# Mutating a helical minibinder against a MIP18 family-like protein

The target is a MIP18 family-like domain-containing protein from the Terrabacteria group.

Target sequence: MIGTKGRDPMQKRSDDLARRLFGDSTTEGGEMAKFTEDDVRERLKQVIDPELGVDVVNLGLIYGIDLIDREDGKTDVLITMTLTTFGCPLGPILTEEVNYALRDLPDLGNVEVNLVWSPPWTPDMMSEEAKDALGIW

Starting binder: SRRRELEREERRLERRLKMLRKFIRLFRRQRRFFREERARFRRAAGGRMDEATREQLRAYERYIAFYADEVRYLRREYRDAERELRDVRRELRQ

Modelled complex:
Amino acid sequence: MIGTKGRDPMQKRSDDLARRLFGDSTTEGGEMAKFTEDDVRERLKQVIDPELGVDVVNLGLIYGIDLIDREDGKTDVLITMTLTTFGCPLGPILTEEVNYALRDLPDLGNVEVNLVWSPPWTPDMMSEEAKDALGIW
Amino acid sequence: SRRRELEREERRLERRLKMLRKFIRLFRRQRRFFREERARFRRAAGGRMDEATREQLRAYERYIAFYADEVRYLRREYRDAERELRDVRRELRQ
Repeated sequence: MIGTKGRDPMQKRSDDLARRLFGDSTTEGGEMAKFTEDDVRERLKQVIDPELGVDVVNLGLIYGIDLIDREDGKTDVLITMTLTTFGCPLGPILTEEVNYALRDLPDLGNVEVNLVWSPPWTPDMMSEEAKDALGIW
Repeated sequence: SRRRELEREERRLERRLKMLRKFIRLFRRQRRFFREERARFRRAAGGRMDEATREQLRAYERYIAFYADEVRYLRREYRDAERELRDVRRELRQ
């Protein structure tokens, strides 16, 4: 891990969590959620990390998005993510902004933000667009 | 033109140095955070050294080492970019 980070195996844990909660495409014959993981990810681009001035998606802070369909037709959302810095009130602020960004998704149930320390964030996790815009590549 | 290329490179390197300074500060704060968490955990353990306690201390030590390595890497990147910027500025003065 010294000096340079590519994509590491721990980022795959968010994908594995989604499989555990939903399975792959296991719902048959029924209506799927009114929004997708991509819809959630797009909304999360409204959430800006005030330290770096870049949205949480392009920073690579979103490790997983899990959708859980309820019997009442609503869909709960679990966001697994990290922070660029811990030890200040940034976590609660970003959690509130995540909730706000998702507020008007159709048939939205509960939104939970799971803040994790691992894997540690590095600049290599940023999208190529963000790296290019910031001039750090 | 060659001059326009050098001016673009100068601005790119200035942005890079600014961002590297930010990342170095961020990772130094993270290293400090985990050092403090390790100290807090050690105090709460009160001298217990069972396997679970040792595992948690090793985890904190891995985080501290990770961020120390990142700071070292970023400082090297910073020094390299400084040299590049000086070279570009020297050429622009010609």

All structures and binding effects described here are computed; none is measured.

## Binder helix 1 and the target's loops

The first mutant carries R16->Y and Q30->L; predicted binding falls sharply relative to the starting design, our initial reference. In that design, binder R16 hydrogen-bonds to the backbone of target I136, while Q30 rests on target T85 and bonds to the backbone of F86. Leucine cannot make that bond, and tyrosine lacks arginine's flexible, charged tip. Either could matter, but the mutant has no reliable modelled pose to inspect.

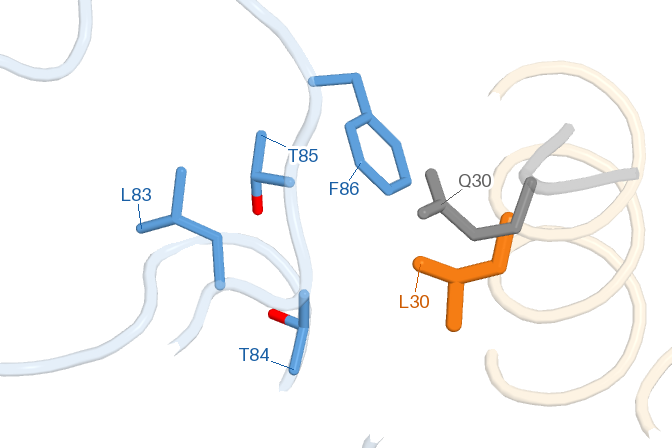
Q30->L near target T84, T85 and F86, with the old side chain gray, the new one orange and target residues blue. Dashes in these pictures mark polar contacts in a single prediction; the text follows the consensus of the predictions, so the two can differ.

The pair F27->L and Y73->E is expected to leave the complex about as stable, so the reference stays. Binder F27 lies against target W121 and P123, which the smaller leucine only grazes. Position 73 has no steady contact either way. New contacts, from binder F23 to target M126 and binder E70 to target T122, may compensate.

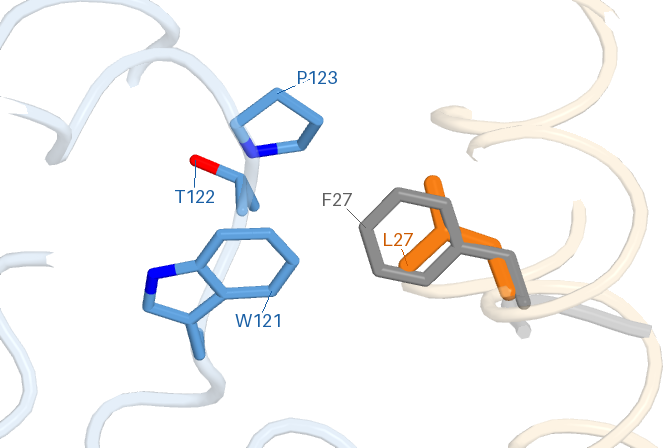
F27->L beside target W121, T122 and P123.

After R16->Y, F27->N and F34->Y, the interface is plausibly far less stable, and the mutant is dropped. Again no dependable pose emerges. The mutations remove the arginine that bonds to target I136, put a polar amide where a ring met target W121 and P123, and add a hydroxyl to the ring facing target W117. R16->Y appears in both mutants without a pose, which makes it suspect, but it is never tested alone.

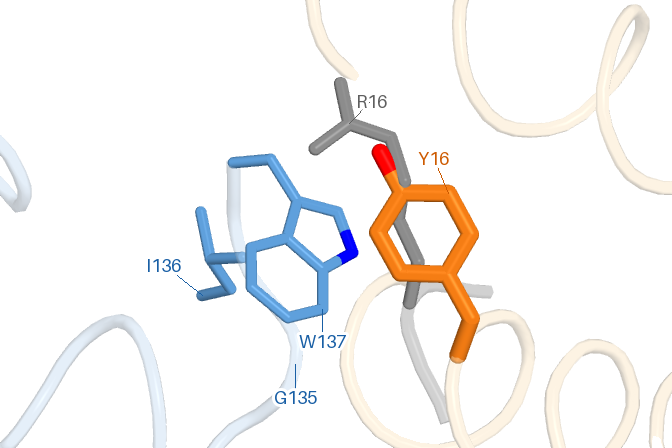
R16->Y beside target G135, I136 and W137.

Combining F34->N with D69->G presumably makes the binder far inferior to the reference. Binder F34 packs against target W117, whereas the asparagine only brushes target F86, and binder Y60 loses W117 too. A small amide is probably a poor cover for tryptophan's broad ring. Position 69 has no steady target contact, but glycine there could destabilize helix 2.

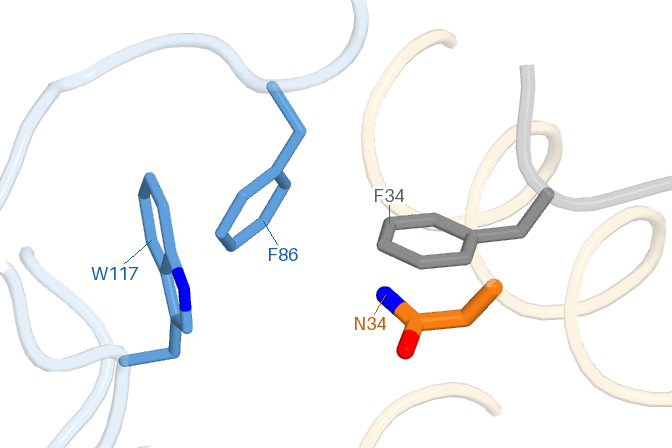
F34->N near target F86 and W117.

## Along the interface, from target W117 to W137

The next mutant carries R12->K and Y63->L; predicted binding is enhanced, and it becomes the reference. Binder R12 only skims target G135 and W137, while lysine settles against W137, joined by binder R16. The methylene chains of both residues can lie along an aromatic face. Binder L63 keeps the tyrosine's contacts with target W117 and P120, so a ring seems unnecessary there. The two contributions cannot be separated.

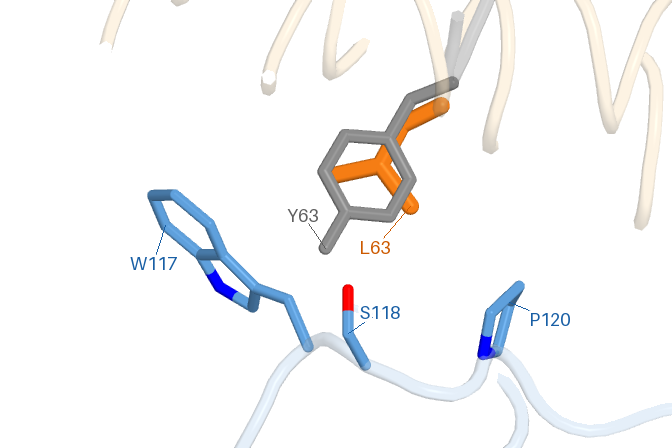
Y63->L beside target W117, S118 and P120.

Together, L26->I and Q30->N are expected to strengthen the complex, and both are carried forward. Binder N30 gives up glutamine's packing on target T85 but hydrogen-bonds to the backbone of T84 as well as F86. The shorter amide apparently fits this loop's exposed backbone. Binder I26 keeps target T85 and adds E51. Meanwhile, the salt bridge to target E51 passes from binder R29 to R25, and R29 rests on target T85.

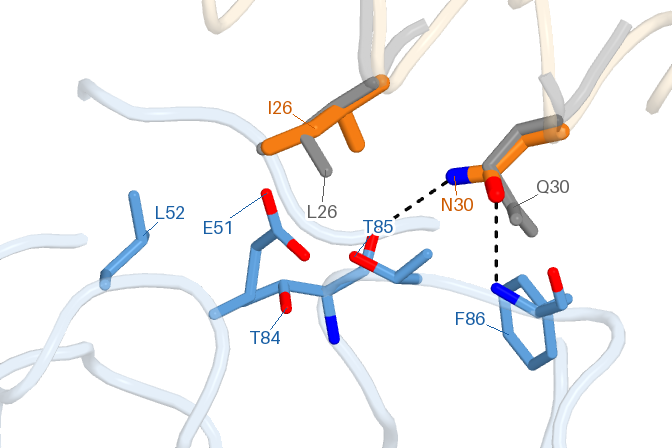
Q30->N and L26->I beside target E51, L52 and T84 to F86.

With M19->T, L20->Y and L74->Y, the interface is plausibly more stable, making this mutant the reference. Binder T19 keeps methionine's packing on target L134 and I136 and adds a hydrogen bond to the L134 backbone, as threonine's methyl and hydroxyl allow. Neither leucine had a steady target contact, but the longer Y20 reaches target I136 and Y74 reaches target P123. Elsewhere, binder R16 bonds to the backbone of target G135 and I26 meets target L52, while binder K22 loses a bond to target E51 and N30 stops packing on F86. Any of the three mutations could drive the gain.

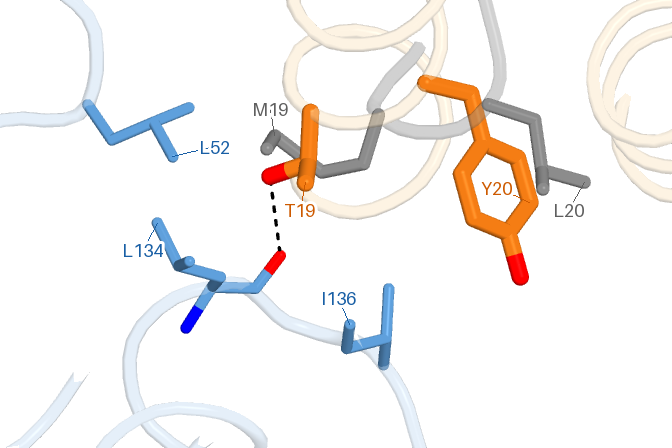
M19->T and L20->Y near target L52, L134 and I136.

Introducing K12->N and Y60->M presumably leaves the binder on par with the reference, which is kept. The short asparagine loses target W137 and only grazes G135, so that lysine contact looks dispensable. Binder M60 covers target W117 as tyrosine did, suggesting that a flexible nonpolar chain suffices.

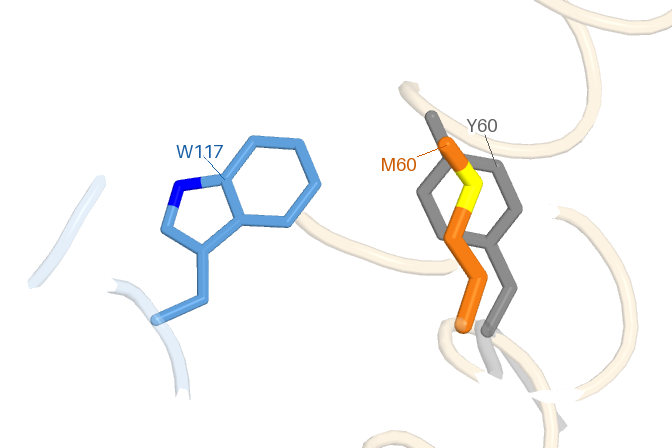
Y60->M beside target W117.

## The T84–F86 loop and the target's tail

The following mutant carries R25->Y, I26->Q and N30->Q; predicted binding is diminished, and it is set aside. Binder Y25 loses the salt bridge to target E51. Q26 trades packing on target L52 for hydrogen bonds to T84 and T85. Q30 regains target T85 and keeps the F86 backbone bond but loses the one to T84. Binder R29 also leaves target T85, and F34 leaves target F86. The new bonds may not repay this disturbed fit.

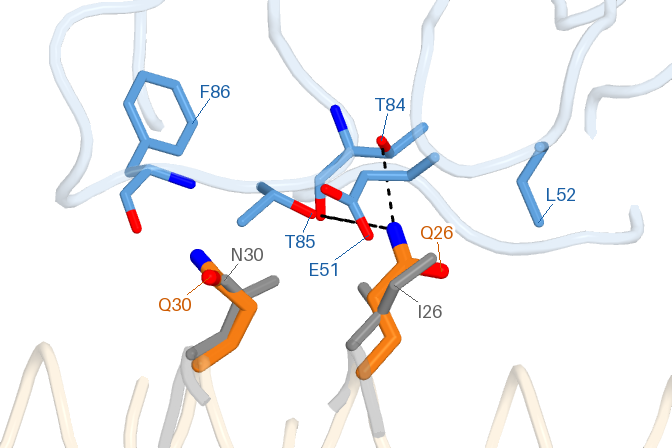
I26->Q and N30->Q beside target E51, L52 and T84 to F86.

R15->W with F66->V is expected to leave the complex essentially unchanged and is not adopted. Binder W15 retains arginine's packing on target L134 and G135 and adds hydrogen bonds to the backbone of A133 and L134. The smaller V66 keeps target P120 but loses T122, which binder E70 picks up. Gains and losses may cancel, or both may matter little.

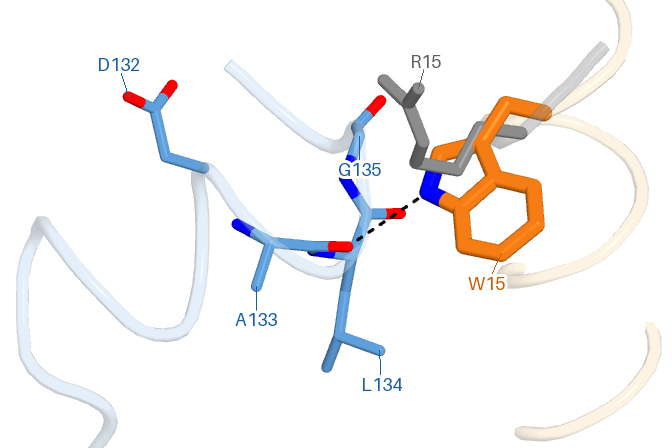
R15->W beside target D132 to G135.

After N30->P and F66->Y, the interface is plausibly much less stable, so the reference stands. Binder P30 touches target F86 but loses both backbone bonds, and proline tends to kink a helix. Consistent with distortion, binder R29, F33 and F34 lose target T85, G87 and W117, respectively. Binder Y66 keeps target P120 and exchanges T122 for a bond to the W121 backbone. Proline is the likelier cause, though it is not isolated.

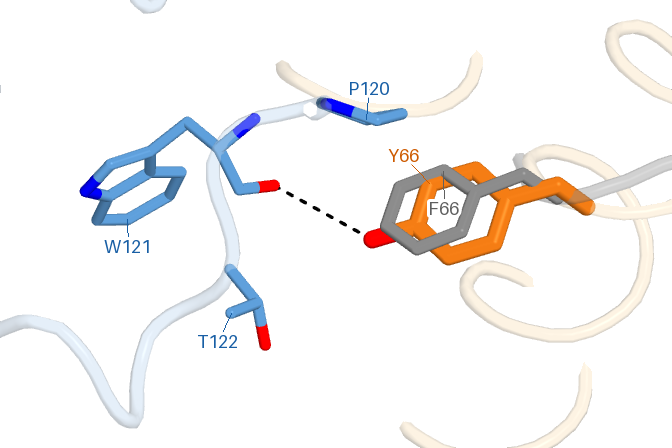
F66->Y beside target P120, W121 and T122.

The combination K12->R, R15->L and R25->E presumably makes the binder no better or worse than the reference, which remains. Binder R12 still lies on target W137, and L15 on target L134 and G135. Binder E25 cannot form a salt bridge with the like-charged target E51 and has no steady contact. That bridge therefore seems to contribute little, as is common for exposed ion pairs.

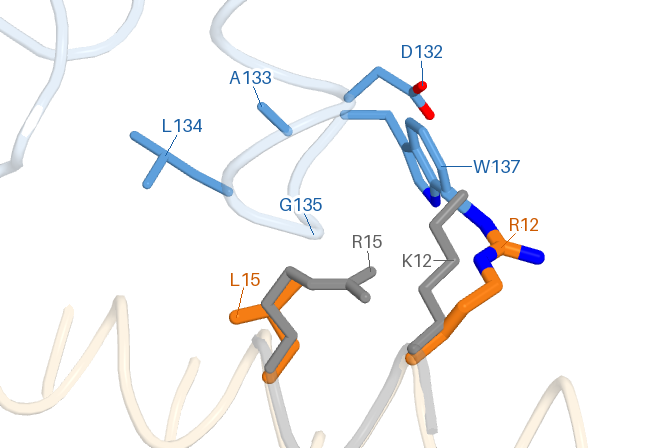
R15->L and K12->R near target D132 to G135 and W137.

## Packing around target L52 and W117

Another mutant carries R29->Y and F34->L; predicted binding is weakened, and it is not kept. Binder Y29 rests on target T85 as arginine did. L34 keeps target F86 but no longer reaches W117, and binder Y60 and L63 lose W117 as well. Fresh contacts with target T84 and F86 apparently do not compensate. As with F34->N, removing the ring seems to loosen the whole cluster around the tryptophan.

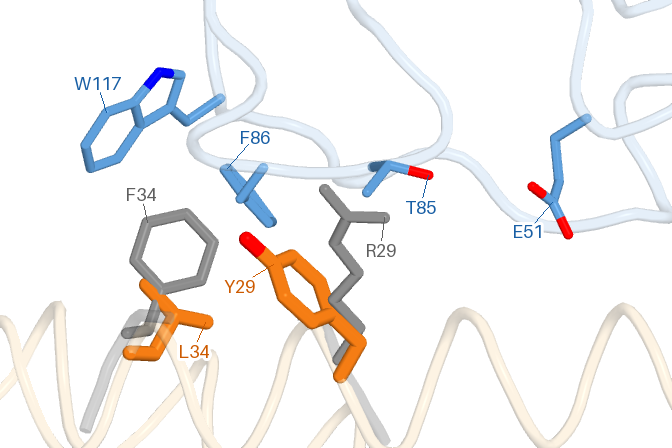
R29->Y and F34->L near target E51, T85, F86 and W117.

K12->Q, I26->V and F66->L are together expected to weaken the complex, so the reference holds. Binder Q12 keeps target W137, V26 shifts from target L52 to T85, and L66 keeps target P120 but loses T122. Since V66 lost T122 without apparent cost, binder L63's departure from target W117 may be more telling. The contacts do not single out a mutation.

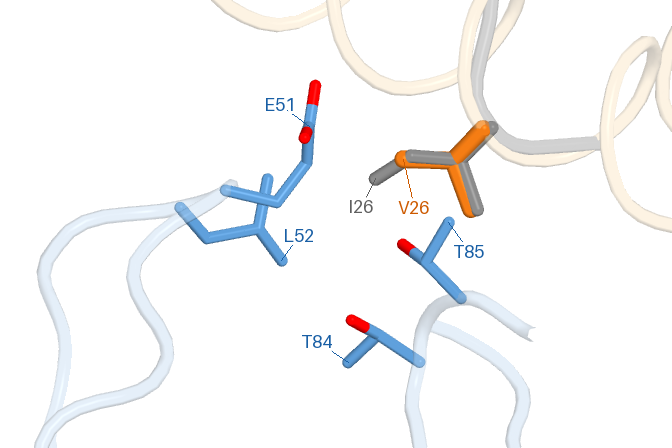
I26->V near target E51, L52, T84 and T85.

With R25->L, Y60->W and L63->F, the interface is plausibly as stable as before, and the reference is retained. Binder L25 gives up the salt bridge to target E51. W60 and F63 both pack on target W117, although F63 loses P120, and binder N30 gains packing on target F86. Extra aromatic bulk brings no evident benefit.

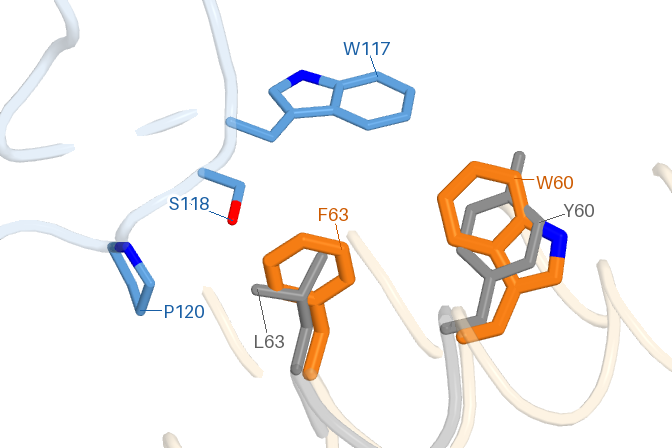
L63->F and Y60->W beside target W117, S118 and P120.

R25->M with I26->G presumably leaves the binder level with the reference and is not carried forward. Binder M25 loses target E51, while G26 loses L52 and scarcely meets T85. Binder F23 gains target W121, perhaps compensating. Tolerance of glycine argues against blaming the earlier losses with Q26 and V26 simply on the missing L52 contact.

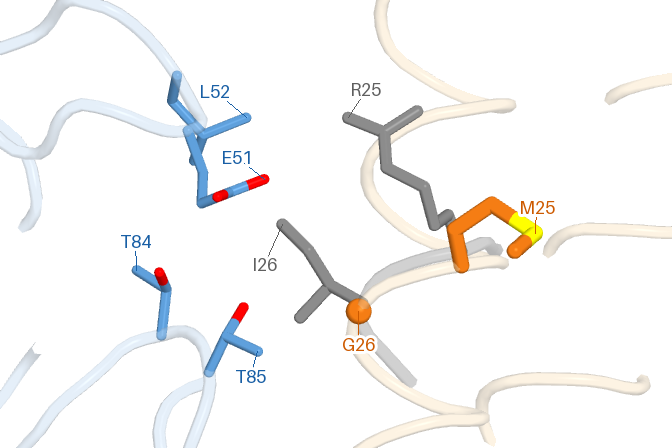
I26->G and R25->M near target E51, L52, T84 and T85.

The mutant carrying F23->L and Y60->M has its predicted binding preserved, and the reference stays. Binder F23 spans target L52, P123 and I136; leucine keeps P123 and gains W121 instead of the other two. Binder M60 again covers target W117. Both sites appear to accept different nonpolar shapes.

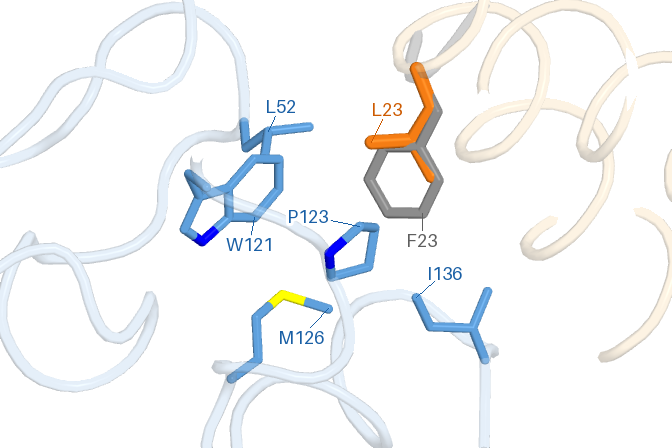
F23->L near target L52, W121, P123, M126 and I136.

## The whole interface

The best design combines R12->K, M19->T, L20->Y, L26->I, Q30->N, Y63->L and L74->Y. It has a confidently modelled interface and is predicted to bind far better than the start.

Final binder: SRRRELEREERKLERRLKTYRKFIRIFRRNRRFFREERARFRRAAGGRMDEATREQLRAYERLIAFYADEVRYYRREYRDAERELRDVRRELRQ

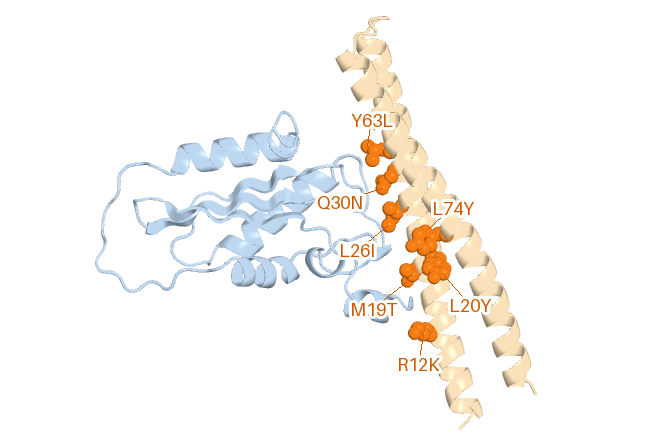
The final complex, with the target pale blue, the binder pale orange and side chains that differ from the start as orange spheres.

The predictions favor a well-covered target W117, with phenylalanine at binder position 34 and nonpolar support from 60 and 63, where shape is more negotiable. They also favor small polar side chains that reach the target's backbone: binder N30 for target T84 and F86, and T19 for target L134. The best design has tyrosines at 20 and 74 reaching target I136 and P123, and hydrophobic residues at 23, 27 and 66 along the target's P120–P123 stretch. Binder positions 12, 15 and 25 tolerate varied chemistry, and 26 can even lose its side chain.

Because the mutations come in groups, individual preferences remain inferences. On that basis, the predictions favor keeping binder R16 near the target's tail, and avoiding tyrosine there, proline or leucine at 30, and smaller side chains at 34.